Reading a minibinder's interface with a DUF3168 domain-containing protein

The target, a DUF3168 domain-containing protein: MWYSALDYLKKQLETALEVKTFIGIKRPPNTKDYPFIALTPVEFYETEDKKIMKVSMPFGIVSKSNDPAEGTHELLNFLSKIEKILDNNQRFEHFQIEEEKFSIHDLNIREPYYSMEFIFLISAPKLPPALEE

The starting design, a 68-residue minibinder: MSEKKEIKIKLYIYPIEDYIYVLIRFNGRFILRKYPINGDVKKAFKKAQEKAFEIVIKLLEEYKKKNQ

The predicted pose of the binder on its target:
Amino acid sequence: MWYSALDYLKKQLETALEVKTFIGIKRPPNTKDYPFIALTPVEFYETEDKKIMKVSMPFGIVSKSNDPAEGTHELLNFLSKIEKILDNNQRFEHFQIEEEKFSIHDLNIREPYYSMEFIFLISAPKLPPALEE
Amino acid sequence: MSEKKEIKIKLYIYPIEDYIYVLIRFNGRFILRKYPINGDVKKAFKKAQEKAFEIVIKLLEEYKKKNQ
């Protein structure tokens, strides 16, 4: 079930980063919920041998800096920590994070709040062919 | 007078076929770059990401200077 993949990653991210991680939200949470990570499925499809879930991962931090370049450096450092956790959890249960299909979207600054979006794919094998009835 | 402003930089870093593309749009500037994958998509993405972020930081530094 796709929810268990998101729940697994939520737990890994929250444990390692101590940042609240939401499942299924479509917009940034209230400012009181910063820093945050969200894991939102945005597309489902199949290839010949795999089921694919495309995951949108917006994330945000609070920076005390008055310099937007410095605050952005802090956000990018946070992204690097997220990426390391995903790298360390590329395979879990029957799921896999696809290495070839990442994307990064949009930097939004509304001081002291900084956010960005990382998009990645989780795959699972298709069910085996029907067994003999 | 002085109000906090929202800064939005359109940034796309994405793989297509043999390249990682970087698209940046900010303050009327449009920057498009492509970086070859050369067989290691993850390494190429990380390199393209570093290049994109260097550009973004420079654009923000210029923005601060212009608005100070």
């Amino acid at each position: 079930m796709w929810y268990s993949a998101l729940d697994y990653l939520k737990k890994q991210l929250e444990t390692a980063l101590e940042v609240k991680t939401f499942i299924g939200i479509k917009r940034p949470p209230n400012t009181k919920d910063y820093p945050f990570i969200a894991l939102t499925p945005v597309e489902f499809y199949e290839t010949e041998d795999k089921k694919i879930m495309k995951v949108s991962m917006p994330f945000g931090i609070v920076s005390k800096s008055n310099d937007p370049a410095e605050g952005t450096h802090e956000l990018l450092n946070f992204l690097s920590k997220i990426e390391k956790i995903l790298d360390n959890n590329q395979r879990f249960e029957h799921f896999q994070i696809e290495e070839e299909k990442f994307s990064i979207h949009d930097l939004n600054i509304r001081e002291p709040y900084y956010s960005m979006e990382f998009i990645f794919l989780i795959s699972a094998p298709k069910l085996p062919p029907a067994l003999e009835e | 007078m002085s109000e906090k402003k929202e800064i939005k930089i359109k940034l796309y870093i994405y793989p297509i076929e043999d390249y990682i593309y970087v698209l940046i749009r900010f303050n009327g500037r449009f920057i498009l770059r492509k970086y070859p994958i050369n067989g290691d998509v993850k390494k190429a993405f990380k390199k393209a990401q570093e290049k994109a972020f260097e550009i973004v930081i420079k654009l923000l530094e210029e923005y601060k200077k212009k608005n100070q």

The binder's first strand pairs with the target's strand around Ile104 to Ile109, while its helix lies across that strand and the target's helical surface from Pro68 to Asp87. All structures and effects on binding here are computed, not measured. Every edit changes the binder, and each trial is compared with the template, the best design so far.

What is the predicted binding outcome of L11F? Result: a reduction. The binder's Leu11, in the first strand, hydrogen-bonds through its backbone to the target's Asp106. Phenylalanine keeps the strand pairing and adds contact with the target's Ile104, Leu107 and Met116, so the contacts do not readily explain the loss.

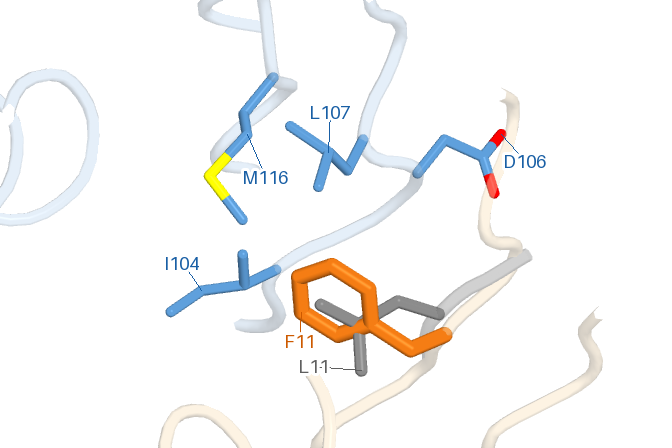
L11F, with the old side chain gray, the new one orange, and the target's Ile104, Asp106, Leu107 and Met116 blue. In every panel, a dashed line is a polar contact in that particular model; the text counts only contacts that most of the models share.

Does V41H reduce the binder's predicted affinity? Result: no, it raises it, and His41 enters the template. Both side chains rest against the target's Glu100 from the binder's helix. A polar ring may suit this acidic neighbor better than valine does.

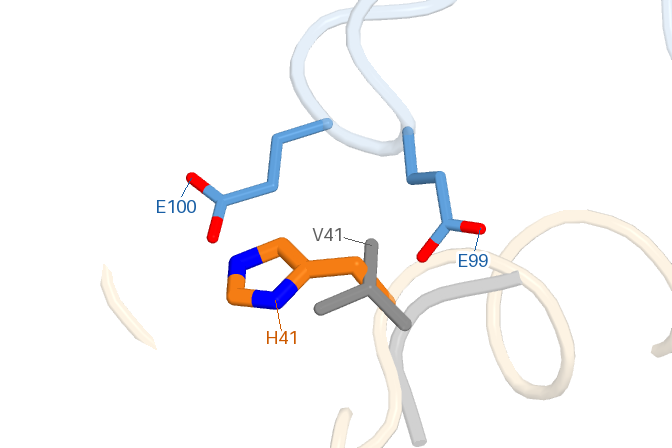
V41H beside the target's Glu99 and Glu100.

What do V56Y, I57F and L60F do to the modelled interaction? Result: they loosen it greatly, leaving no reliable placement of the binder. In the template, the binder's Val56 grazes the target's Leu107, while Ile57 and Leu60 fit against the helix bearing Ala69 and Thr72. Three aromatic rings may overcrowd this seam.

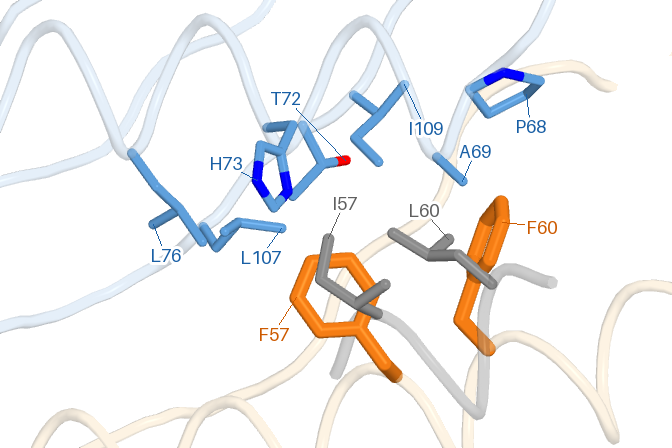
I57F and L60F near the target's Pro68, Ala69, Thr72 and His73.

Are E6M, L11Y and H41Y a predicted upgrade? Result: no, a large downgrade. The binder's Met6, like the glutamate before it, only brushes the target's Ile109 and Arg110. Tyr11 reaches the target's Ile104, Leu107 and Met116, and Tyr41 extends to Lys101 and Phe102. Burying a hydroxyl at position 11 could be costly, but no edit is isolated.

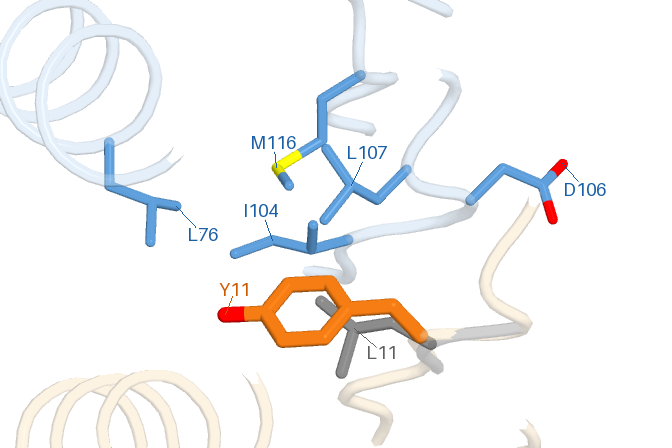
L11Y among the target's Leu76, Ile104, Leu107 and Met116.

What is the predicted outcome of L11F, Y14E and L32Y? Result: an improvement, and all three are carried forward. The binder's Phe11 now lies along the target's Ile104 to Leu107 and against Met116. Glu14 meets the target's Ser103, which tyrosine only skimmed, and position 32 stays off the interface. Since L11F lost on its own earlier, its value seems to depend on its surroundings.

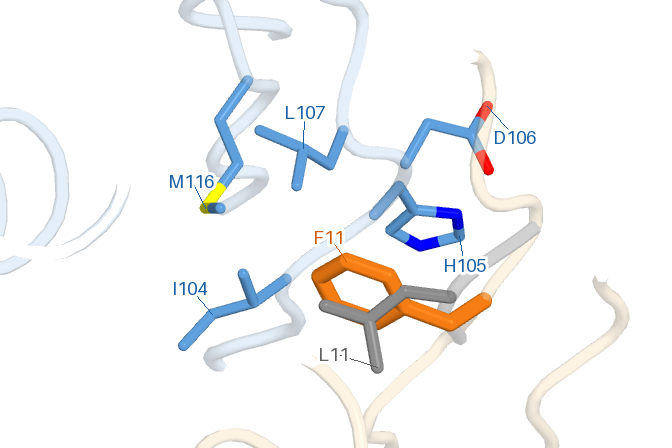
L11F with the target's Ile104 to Leu107 and Met116.

Do Y12L, I13M and P15V reduce predicted affinity? Result: yes, sharply. The binder's positions 12 and 13 keep their target partners, His105 and Ile104, and position 15 shifts from Lys101 to Phe102. However, the binder's Phe11 no longer presses against Asp106 and Leu107, suggesting that the strand sits differently.

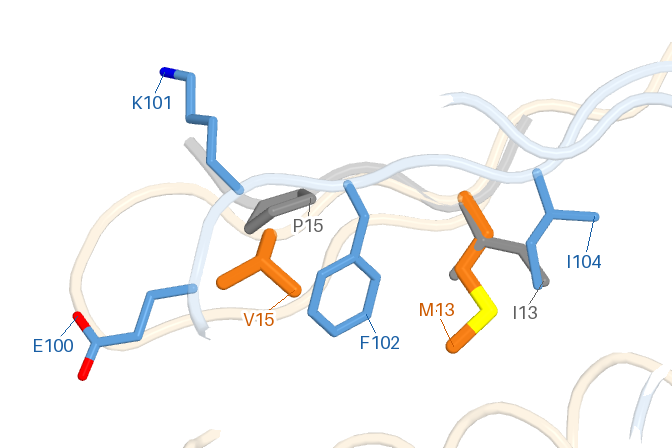
I13M and P15V near the target's Lys101, Phe102 and Ile104.

What does H41V do to the modelled interaction? Result: it loosens it. Valine still touches the target's Glu100, but the binder's Lys42 loses a salt bridge to Glu99. Histidine has now beaten valine here in both directions.

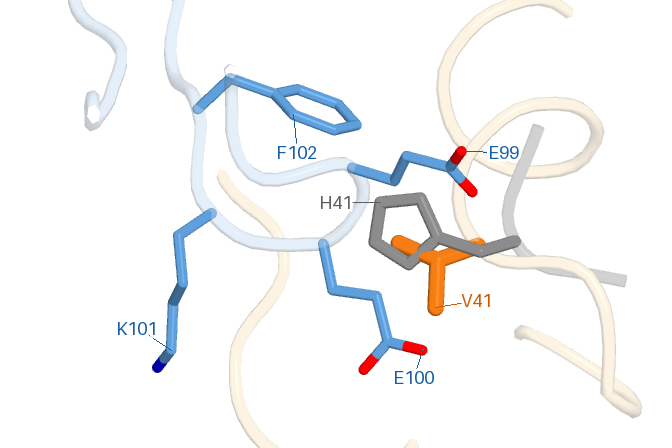
H41V beside the target's Glu99 to Phe102.

Are E6K, Y12T and Y63W a predicted upgrade? Result: yes, and all three join the template. The binder's Lys6 gives up a salt bridge to the target's Arg110 but stays against it, and Thr12 keeps contact with His105. Trp63 reaches the target's Pro68 from the helix, as tyrosine did not, and the binder's Lys5 engages Asn66, Pro68 and Glu111. Better anchoring at this end may outweigh the lost charge pair.

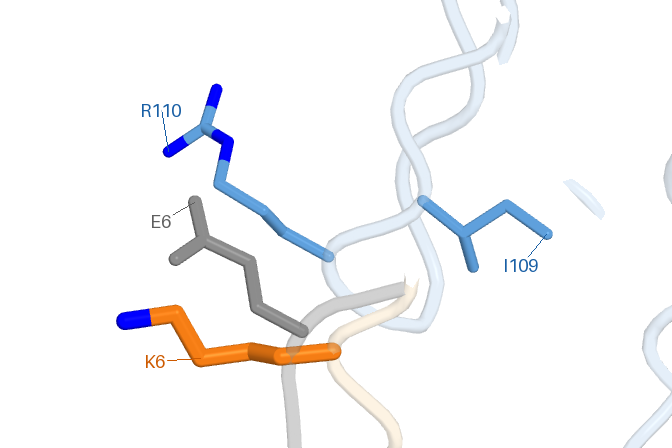
E6K beside the target's Ile109 and Arg110.

What is the predicted outcome of F11P? Result: a large reduction, with no dependable model of the complex. Proline removes the ring lying against the target's Ile104, Leu107 and Met116. It also lacks a backbone amide hydrogen, which probably disrupts strand pairing at Asp106.

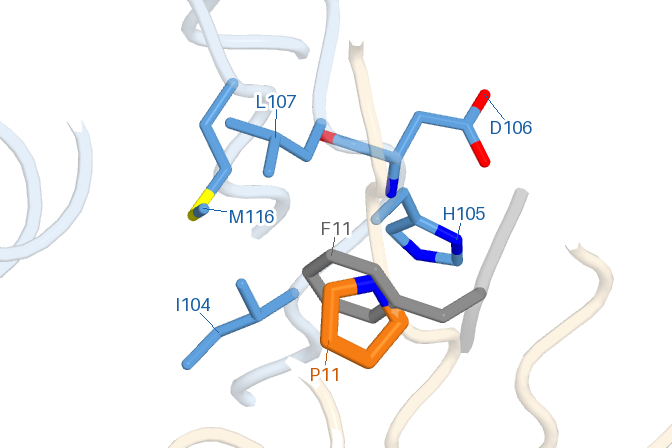
F11P laid onto the template's pose, with the target's Ile104 to Leu107 and Met116.

Do T12Y, F30Y and W63D reduce predicted affinity? Result: yes, they reduce it. The binder's Tyr12 still meets the target's His105, and position 30 remains away from the target. Asp63 loses the contact with Pro68, and the binder's Lys5 loses its hydrogen bond to Asn66. This fits a role for tryptophan without proving it.

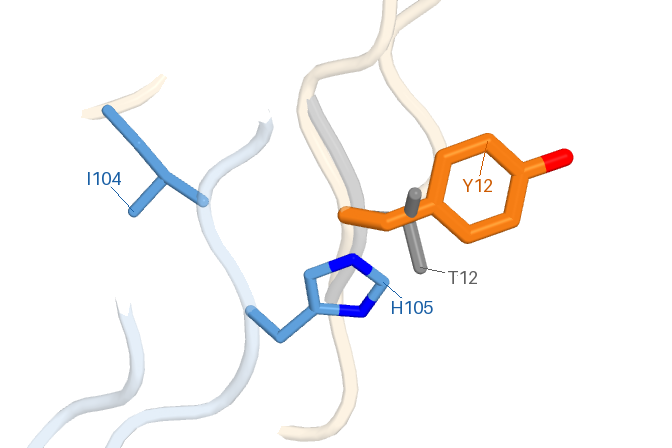
T12Y beside the target's Ile104 and His105.

What do I7L, K8H and F11K do to the modelled interaction? Result: they loosen it so much that the binder's position becomes uncertain. In the template, the binder's Ile7 lies against the target's Pro68 and Ile109, and Lys8 hardly reaches Leu107. Placing a charge in Phe11's hydrophobic surroundings is a plausible cause, though the edits cannot be separated.

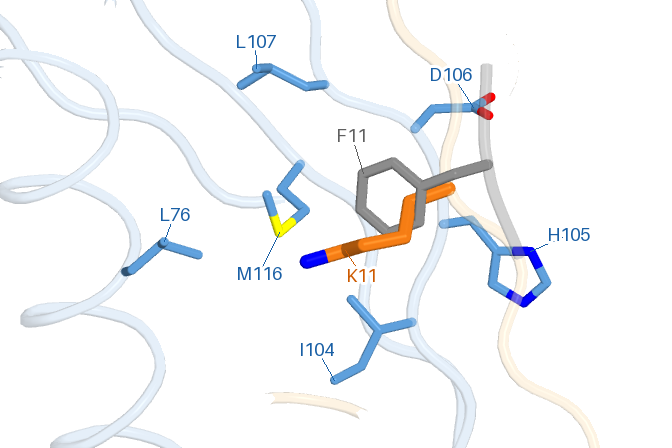
F11K laid onto the template's pose, with the target's Leu76, Ile104, Leu107 and Met116.

Are P15L, H41Y and K64R a predicted upgrade? Result: no, a downgrade. The binder's Leu15 adds a backbone hydrogen bond to the target's Phe102, and Arg64 preserves the salt bridge to Asp67. Tyr41 lacks the hydrogen bond that histidine makes to the target's Glu100 backbone in this template, which may matter more than the gains.

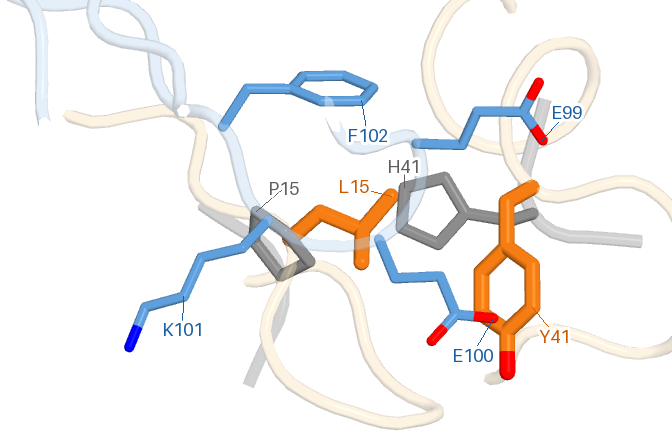
P15L and H41Y near the target's Glu99 to Phe102.

What is the predicted outcome of F11H, F45K and K64Y? Result: a large reduction. The binder's His11 retains only the target's Ile104, losing the pairing with Asp106. In the helix, Lys45 keeps the target's Phe102 but loses Ile104, and Tyr64 touches Pro68 but forfeits the salt bridge to Asp67. Any of these losses could contribute.

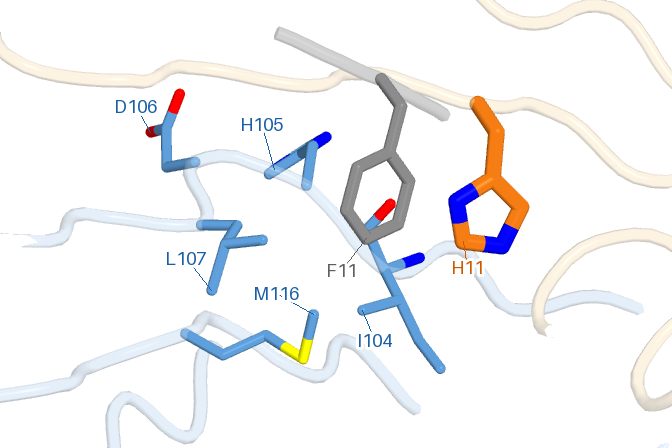
F11H with the target's Ile104 to Leu107 and Met116.

Does I7Y reduce predicted affinity? Result: yes, greatly. Tyrosine keeps isoleucine's contacts with the target's Pro68 and Ile109, yet the binder's Lys5 loses Asn66 and Pro68, and Phe11 loses a hydrogen bond to Asp106. The bulkier ring seems to unsettle the strand.

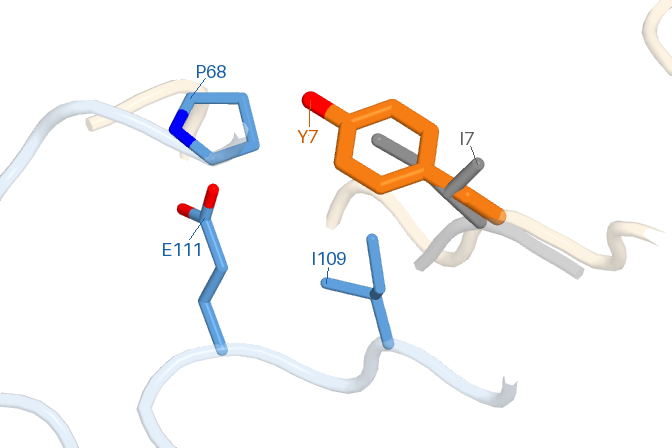
I7Y near the target's Pro68, Ile109 and Glu111.

What do K4E, F11L and T12Y do to the modelled interaction? Result: they loosen it greatly. The binder's Glu4 loses lysine's faint contact with the target's Glu111, perhaps through repulsion, while Tyr12 still meets His105. Leu11 keeps its hydrogen bonds to Asp106 but gives up the ring's hydrophobic contacts. Phenylalanine may matter more in this template, although it is not changed alone.

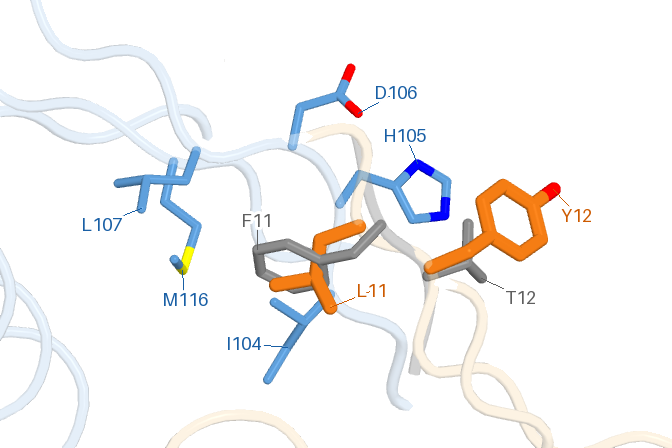
F11L and T12Y along the target's Ile104 to Leu107 and Met116.

Is I7S a predicted upgrade? Result: no, a large downgrade. Serine preserves the pairing with the target's Ile109 but loses Pro68, and the binder's Lys5 again lets go of Asn66 and Pro68. A new salt bridge from the binder's Lys8 to Asp106 does not compensate. Taken with I7Y, this suggests that position 7 needs a medium-sized hydrophobic side chain.

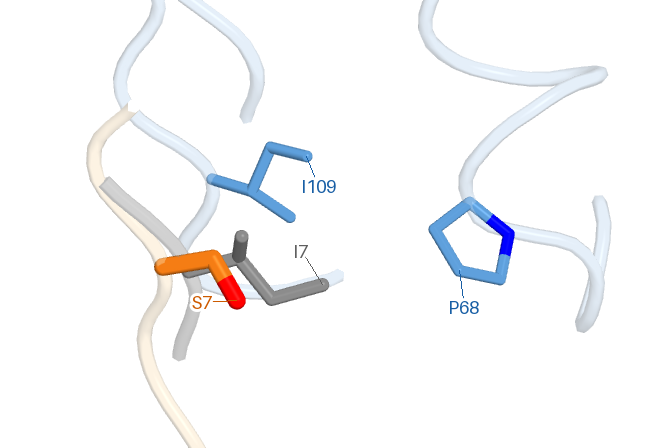
I7S beside the target's Pro68 and Ile109.

What is the predicted outcome of K6R? Result: no meaningful shift, so the template keeps Lys6. Lysine rests against the target's Arg110, and arginine likewise brings a positive charge close to it, apparently at little extra cost.

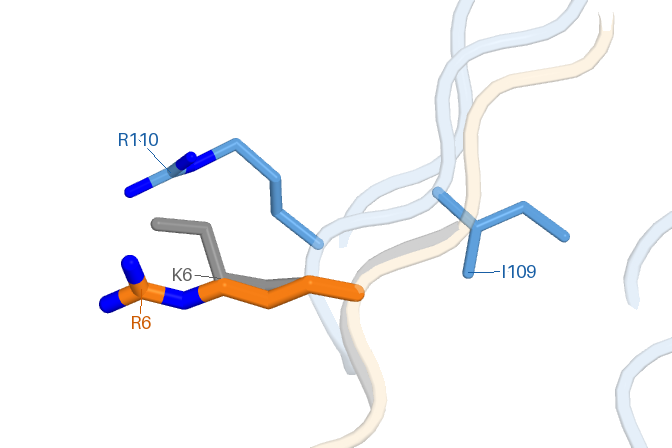
K6R beside the target's Ile109 and Arg110.

The overall best design carries E6K, L11F, Y12T, Y14E, L32Y, V41H and Y63W, and is predicted to bind far better than the start, with a confidently modelled interface.

Its sequence: MSEKKKIKIKFTIEPIEDYIYVLIRFNGRFIYRKYPINGDHKKAFKKAQEKAFEIVIKLLEEWKKKNQ

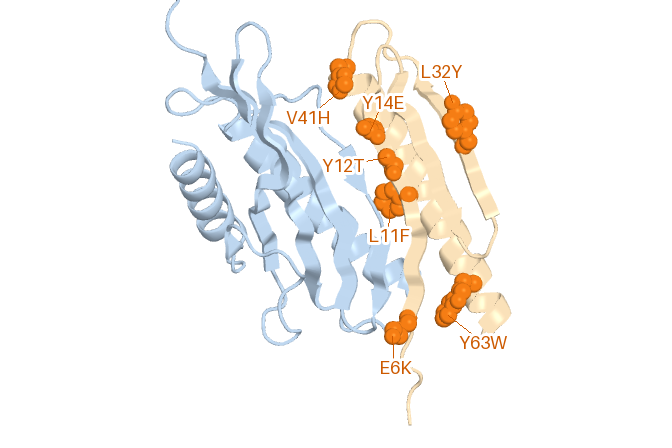
The final complex, with the target pale blue, the binder pale orange, and side chains that differ from the start as orange spheres.

So what does this target want? The predictions favor a binder strand whose positions 7, 9, 11 and 13 pair with the target's Ile109, Leu107, Asp106 and Ile104. Isoleucine suits position 7, where tyrosine and serine both fare badly. Position 11 favors a hydrophobic residue able to pair its backbone, with phenylalanine helpful only in context. Proline there is strongly disfavored, and combinations placing tyrosine, histidine or lysine there all lose. Position 6 accepts lysine or arginine.

On the binder's helix, the predictions favor histidine over valine at position 41, beside the target's Glu100. The best design also keeps hydrophobic Phe45, Phe53, Ile57 and Leu60 against the target's strand and helix, Trp63 against Pro68, and Lys64 paired with Asp67, though none is tested alone. Avoid crowding positions 56, 57 and 60 with aromatic rings all at once, and do not assume that more contacts mean tighter predicted binding.